User: The target is an alpha/beta hydrolase from Cyanophyceae, possibly just one domain of it: MSQNLSDGERSRLGRVNLDAFFSHLNFLVDNPEAIETIPDNSTVVYQGTGDLWVDAQNANLAAQAIVNGENVHLLYLSDFP

The starting antibody Fv, numbered sequentially along each chain: VH: EVQLVQSGPELKKPGASVKVSCKASGYTFTEVLFNWVRQAPGQGLEWMGWIFTVMSPLTYADDFKGRFVFSLDTSVSTAYLQISSLKAEDTAVYYCERIRSLENWGQGTLVTVSS VL: DIQVTQSPSSLSASVGDRVTITCITSTDIKNNLNWYQQKPGKVPKLLISGASTLQPGVPSRFSGSGSGTDFTLTISSLQPEDVATYYCLQKHNFSLTFGQGTKVEIK

Predicted structure:
Amino acid sequence: MSQNLSDGERSRLGRVNLDAFFSHLNFLVDNPEAIETIPDNSTVVYQGTGDLWVDAQNANLAAQAIVNGENVHLLYLSDFP
Amino acid sequence: EVQLVQSGPELKKPGASVKVSCKASGYTFTEVLFNWVRQAPGQGLEWMGWIFTVMSPLTYADDFKGRFVFSLDTSVSTAYLQISSLKAEDTAVYYCERIRSLENWGQGTLVTVSS
Amino acid sequence: DIQVTQSPSSLSASVGDRVTITCITSTDIKNNLNWYQQKPGKVPKLLISGASTLQPGVPSRFSGSGSGTDFTLTISSLQPEDVATYYCLQKHNFSLTFGQGTKVEIK
């Protein structure tokens, strides 16, 4: 069964992932050595975003990336403020 | 290892439009931010704004709200900058820059606007 | 909008000299400042991220310091290949601002 995202769901997915992305960048400012743990050729996927629906969508993204042979690197927001 | 390849130079007349492409090669097109940066001849770098790959949220710097439009085509791993109603003062090199753990720059696209 | 004032706008120094370039921001940006080098005819290259983190492959004569509002790029011993324009970039709060640039030349 394929899922169509509403405009509100698309906005939510984009906003929550963008906020996670910038939280990660802010963490790297104070923890520059963490850059070494993230392969440049990896597909980064966020978890623990505070939005369970987004976490589920991101888990599906990670599963699809794995099926497509990509190297997935999971980032848990609980691992950084 | 990520390469950003931009489209070739453009020569345009005032009032025309241009679309600059920035293709990310070699891997994934998710969870990254593309900056667009302008450099007019003999001038410094100007940040124009960014677009994010997940559902395309974006922002424009104040001076670039209006005639400048960012977009993505994820199926071909390409970011675009479109400039409408070109003016002579739009003559510049336009760079794309990918931000994630490493920052990569495209080679730049010279847009020349001349009568 | 965060204002960035970079100084000097240009400088000329001898090989072996210590060179300092400063960026001052209108508000506290913590360590959210990068330094870029742009050699004539080339794309910008990231030298320093997070105010002080030297990027791979960048010579150790380059260093960055500061936090909050006052930031410095230092070249401890200027070399001929360091002729370039240098830019700081603040990236706090996801609205970015470049400094005006500092053109570095050899006497």

Reply: Every structure and binding effect here is computed, not measured.

User: Would the heavy-chain Val32Ile/Phe52Tyr design be predicted to bind better or worse than the starting one?

Reply: Neither; about the same, so the starting design remains the current lead. Phe52, in CDR-H2, lies against the target's helical Asn17, Leu18 and Phe21, while Val32, in CDR-H1, only grazes Phe21. With both changed, the antibody docks differently: Tyr52 meets the target's Ala62, Ala63 and Ile66, and Ile32 has no consistent partner. The tie therefore does not show that tyrosine suits the original site.

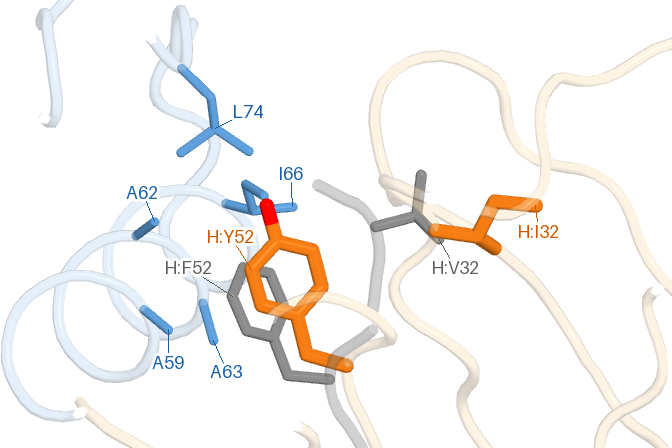
Heavy-chain Val32Ile/Phe52Tyr near target Ala62, Ala63 and Ile66, with the old binder laid onto the new pose, old side chains in gray, new ones in orange and target residues in blue. Only one of the repeated predictions is pictured each time, with dashes for its possible hydrogen bonds; the discussion ignores those that don't recur across predictions.

User: Is the predicted effect of heavy-chain Tyr27Phe/Phe52Leu on affinity positive, negative or null?

Reply: Strongly negative. Tyr27, in CDR-H1, rests on the target's loop residue Asn41 and loses its hydroxyl, while position 52 loses its ring. The design cannot be placed reliably on the target, and this pair alone cannot tell us which change is responsible.

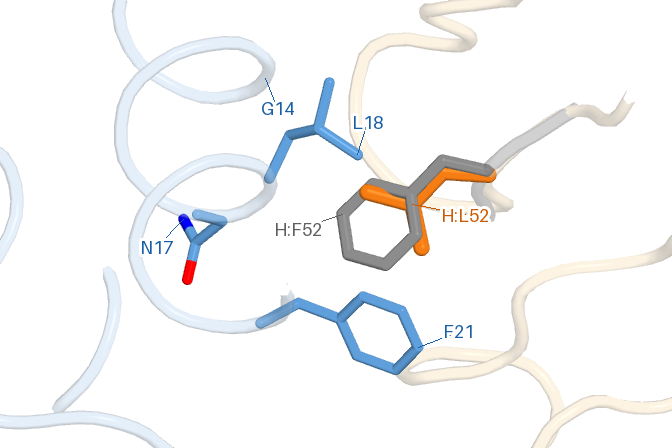
Heavy-chain Phe52Leu laid onto the lead's pose, beside target Asn17, Leu18 and Phe21.

User: Is heavy-chain Phe52Ala/Ser101Thr expected to bind worse?

Reply: Yes, far worse, with no dependable binding arrangement. Alanine leaves only a methyl group where a ring covered the target's Leu18 and Phe21. Threonine adds a branch to Ser101, which sits in CDR-H3 against the target's Ile35. Either could contribute.

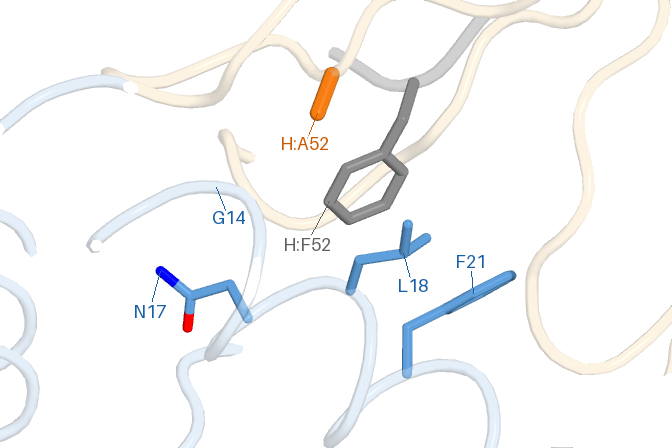
Heavy-chain Phe52Ala with target Gly14, Asn17, Leu18 and Phe21.

User: How does heavy-chain Phe52Leu alone compare with the current lead in predicted affinity?

Reply: It falls far short, and its position on the target is uncertain. This isolates position 52. Leucine is still hydrophobic, so that property is apparently not enough. A broad, flat ring probably spans the target's Asn17, Leu18 and Phe21 in a way a smaller, branched side chain cannot.

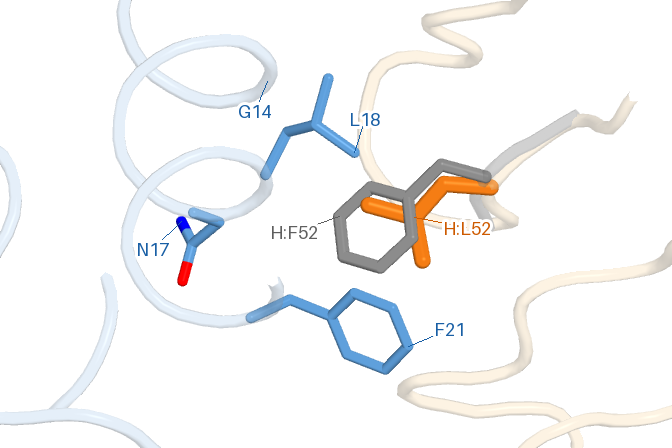
Heavy-chain Phe52Leu overlaid on the lead's pose, with target Asn17, Leu18 and Phe21.

User: Is the target predicted to be bound less tightly after heavy-chain Tyr27Asn/Phe52Leu?

Reply: Yes, much less tightly, again without a trustworthy pose. Asparagine puts a small polar group where Tyr27 met the target's Asn41, and it does not rescue Leu52. Since Phe52Leu is so damaging by itself, we learn little about position 27.

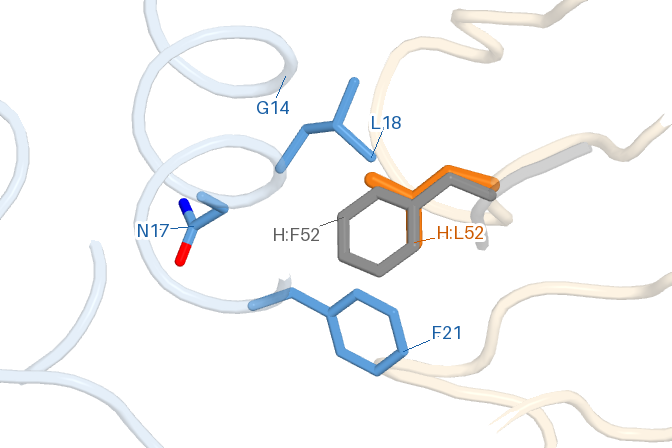
Heavy-chain Phe52Leu set into the lead's pose, next to target Gly14, Asn17, Leu18 and Phe21.

User: Would heavy-chain Phe52Pro/light-chain Phe94Pro be expected to bind better or worse than the current lead?

Reply: Far worse, and no convincing complex emerges. Two rings leave the target's hydrophobic helical face: heavy-chain Phe52 from Leu18 and Phe21, and light-chain Phe94, in CDR-L3, from Phe22. Proline also constrains the backbone, so lost contact and distorted loops are both plausible causes.

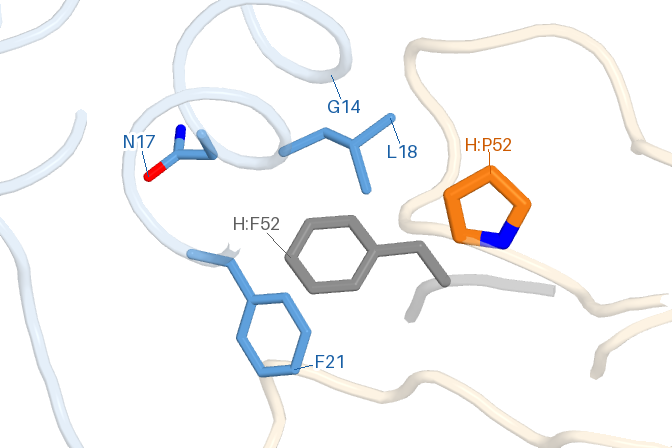
Heavy-chain Phe52Pro laid onto the lead's pose, facing target Asn17, Leu18 and Phe21.

User: Is the computed effect of heavy-chain Leu33Asn positive, negative or null?

Reply: Strongly negative. Leu33, in CDR-H1, nestles against the target's Phe21 and Phe22, and with asparagine the docking becomes unreliable. The two side chains are similar in size, so polarity is the likely problem: an amide gives up water to enter this site, and the rings offer poor hydrogen-bonding partners in return.

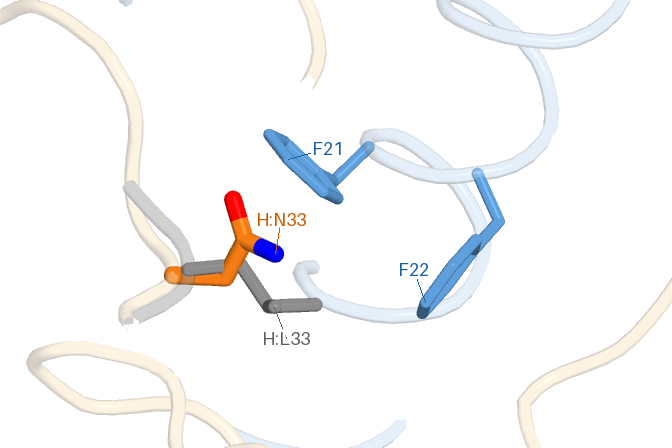
Heavy-chain Leu33Asn overlaid on the lead's pose, with target Phe21 and Phe22.

User: Is heavy-chain Glu31Ile going to bind worse in the predictions?

Reply: Yes, worse. Glu31, in CDR-H1, leans on Tyr46 in a target strand, whereas isoleucine keeps no regular contact. The pose shifts, and heavy-chain Arg100, in CDR-H3, loses its hydrogen bond to the backbone of the target's Pro39. A hydrophobic side chain that branches close to the backbone may fit awkwardly here.

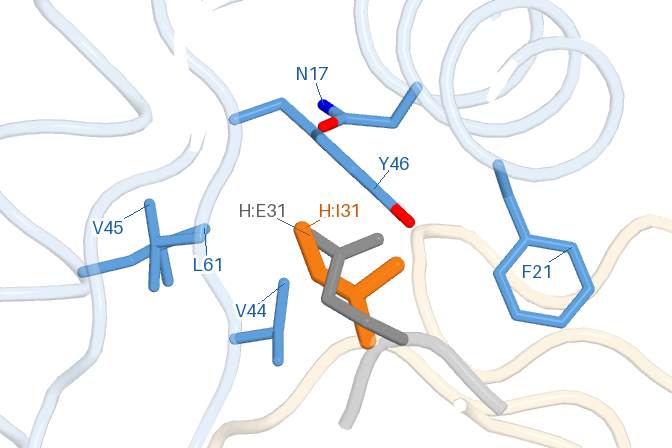
Heavy-chain Glu31Ile near target Phe21, Val44, Val45 and Tyr46.

User: How does heavy-chain Glu31Trp compare with the current lead in modelled affinity?

Reply: It falls far short. Tryptophan could in principle stack on the target's Tyr46, which Glu31 touches, but the design finds no well-defined placement. The large, rigid ring system probably needs more room than there is beside this strand.

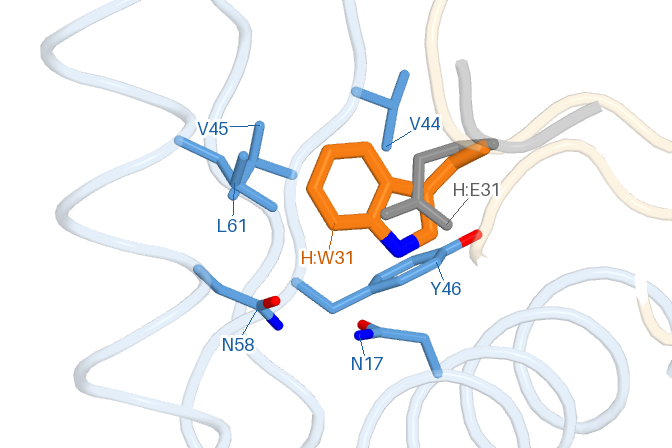
Heavy-chain Glu31Trp with target Val44, Val45, Tyr46 and Leu61.

User: Do the predictions have the target bound less tightly after heavy-chain Thr30Gln/Ser101Ile?

Reply: Yes, less tightly, and the pose is in doubt. Thr30, in CDR-H1, only brushes the target's Thr43, while Ser101 contacts its Ile35. Isoleucine might seem a natural partner for Ile35, but the extra bulk could crowd CDR-H3. Its effect cannot be separated from that of the longer Gln30.

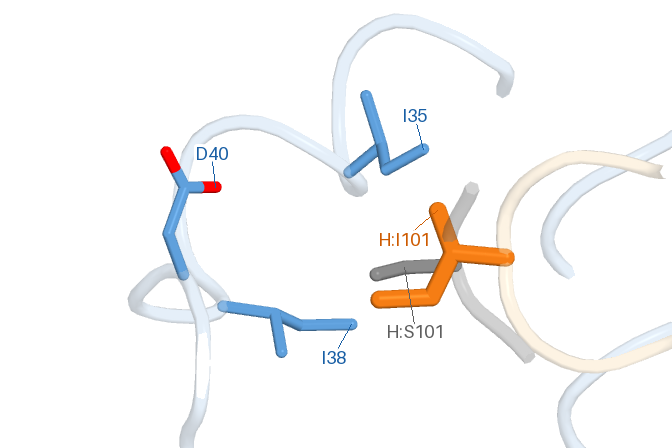
Heavy-chain Ser101Ile beside target Ile35, Ile38 and Asp40.

User: Would heavy-chain Glu31Gly be predicted to bind better or worse than the current lead?

Reply: Better, and it becomes the current lead. Glycine gives up the contact with the target's Tyr46 and only skims Phe21, but heavy-chain Ile99, in CDR-H3, now rests against Phe21. Removing the glutamate's bulk or charge may let the loops settle more closely, which would fit the poor showing of isoleucine and tryptophan here.

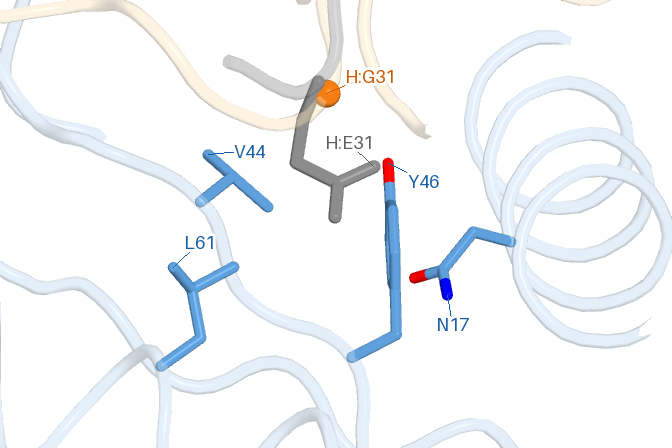
Heavy-chain Glu31Gly near target Asn17, Val44, Tyr46 and Leu61.

User: On that Gly31 lead, is the predicted effect of heavy-chain Ser101Leu/light-chain Phe94His positive, negative or null?

Reply: Strongly negative. In the lead, Ser101 touches the target's Ile35 and Ile38, and Phe94 covers its Phe22, Leu25 and Asn26. Neither replacement holds a lasting contact. The pose moves, heavy-chain Ile99 leaves the target's Leu25, and heavy-chain Arg100 loses its bonds to the backbone of Pro39 and Asp40. Leucine may be too large, histidine too polar, or both.

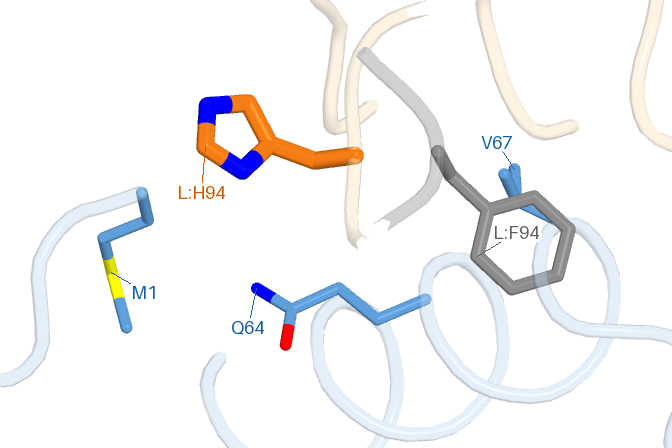
Light-chain Phe94His with the old binder laid onto the new pose, near target Met1, Gln64 and Val67.

User: Is heavy-chain Tyr27His/Phe52Val expected to bind worse?

Reply: Yes, far worse, with no credible pose. In the current lead, Tyr27 hydrogen-bonds through its backbone to the target's Thr43, which histidine could in principle also do. Valine covers even less of the target's helix than leucine would, so the missing ring at 52 is the likelier cause, though it is not isolated here.

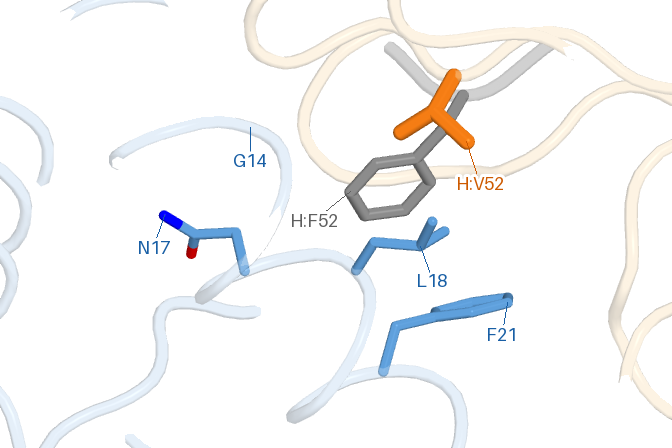
Heavy-chain Phe52Val laid onto the lead's pose, with target Asn17, Leu18 and Phe21.

User: How does heavy-chain Trp50Arg/Arg100Thr compare with the current lead in predicted affinity?

Reply: It falls far short and cannot be docked with any certainty. Trp50, in CDR-H2, covers the target's Leu18 and Phe22, a poor setting for a charge. Arg100 hydrogen-bonds to the backbone of the target's Pro39, Asp40 and Ser42, and threonine has neither the reach nor the multiple donors to copy that. Either loss could be serious.

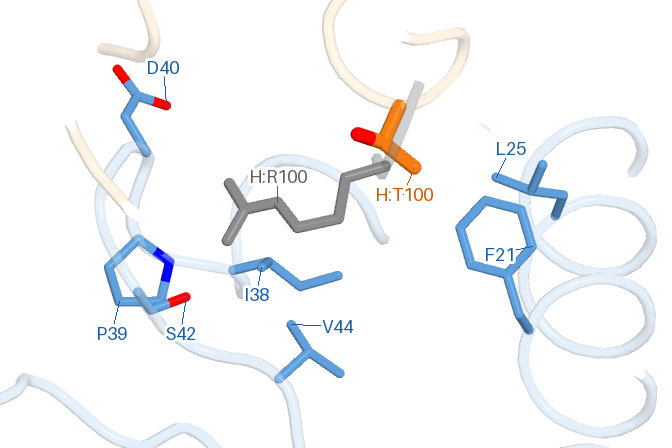
Heavy-chain Arg100Thr overlaid on the lead's pose, beside target Pro39, Asp40, Ser42 and Val44.

User: Is the target expected to be bound less tightly after heavy-chain Thr28Ile/Gly31Asn?

Reply: No, much more tightly, and this becomes the current lead. Asn31 hydrogen-bonds to the backbone of the target's Val44 and lies against Tyr46. Thr28, in CDR-H1, touched the target's Asn41 and Ser42, whereas Ile28 has no persistent partner, and heavy-chain Ile99 loses its contact with Phe21. A compact amide that can pair with the strand's backbone is a plausible source of the gain, but the two changes are not tested separately.

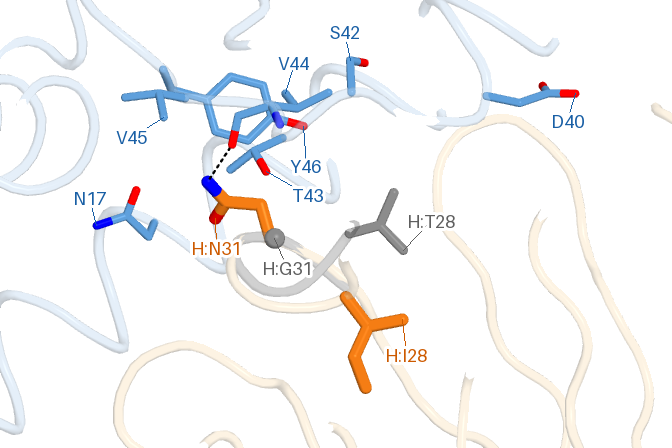
Heavy-chain Thr28Ile/Gly31Asn along target Ser42, Thr43, Val44 and Tyr46.

User: Building on Ile28 and Asn31, would heavy-chain Met55Gly/light-chain Asn32Lys be predicted to bind better or worse?

Reply: Better, so both changes are kept. Met55, in CDR-H2, lay against the target's Arg10, Leu13 and Gly14, while glycine only grazes Arg10 and Gly14. Lys32, in CDR-L1, keeps the asparagine's faint contacts with the target's Asn26 and Val29 and adds one with Asp30. Heavy-chain Ile28 now meets the target's Thr43, and heavy-chain Tyr27 loses contact with Glu70. Attraction between lysine and Asp30 might help, as might a more flexible CDR-H2, but the contacts do not clearly explain the gain.

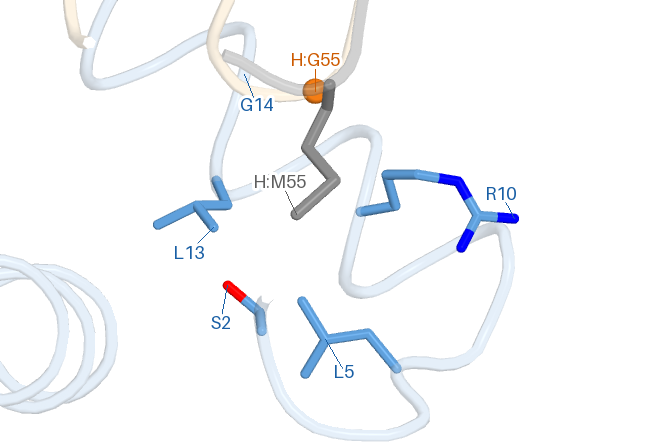
Heavy-chain Met55Gly near target Arg10, Leu13 and Gly14.

User: Which design comes out best overall?

Reply: That last one, which is predicted to bind far better than the start and has a confidently modelled interface. It carries heavy-chain Thr28Ile/Glu31Asn/Met55Gly and light-chain Asn32Lys.

Its sequence is: VH: EVQLVQSGPELKKPGASVKVSCKASGYIFTNVLFNWVRQAPGQGLEWMGWIFTVGSPLTYADDFKGRFVFSLDTSVSTAYLQISSLKAEDTAVYYCERIRSLENWGQGTLVTVSS VL: DIQVTQSPSSLSASVGDRVTITCITSTDIKNKLNWYQQKPGKVPKLLISGASTLQPGVPSRFSGSGSGTDFTLTISSLQPEDVATYYCLQKHNFSLTFGQGTKVEIK

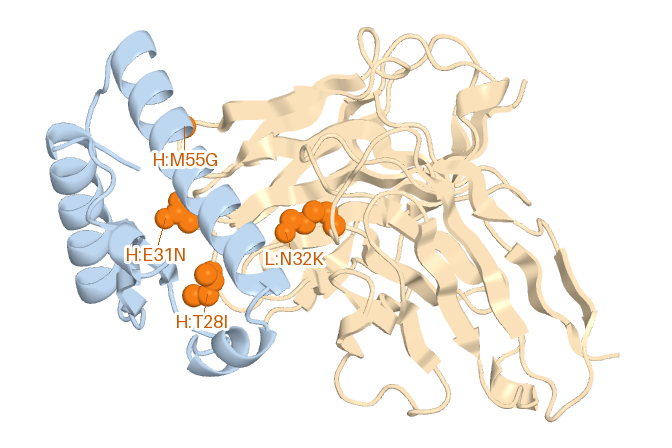
The whole final complex, with the target in pale blue, the binder in pale orange and side chains that differ from the start as orange spheres.

User: What does this target want from a binder?

Reply: The predictions favor hydrophobic cover for its helical Leu18, Phe21, Phe22 and Leu25, supplied by heavy-chain Leu33, Trp50, Phe52 and Ile99 and light-chain Phe94. Single changes support a ring at heavy-chain 52 and a nonpolar side chain at 33. The case for the others rests on contacts or paired changes.

Beside that face, they favor hydrogen bonds to the target's backbone: heavy-chain Arg100 reaching the loop at Pro39, Asp40 and Ser42, and a compact heavy-chain Asn31 meeting the strand at Val44. Heavy-chain Ile28 and Gly55 and light-chain Lys32 belong to the best design, though their individual worth is unknown.

They argue against smaller, nonaromatic residues at heavy-chain 52, an amide at 33, and bulky hydrophobic residues at 31. Enlarging heavy-chain Ser101 also looks risky, although that is only ever tried alongside another change.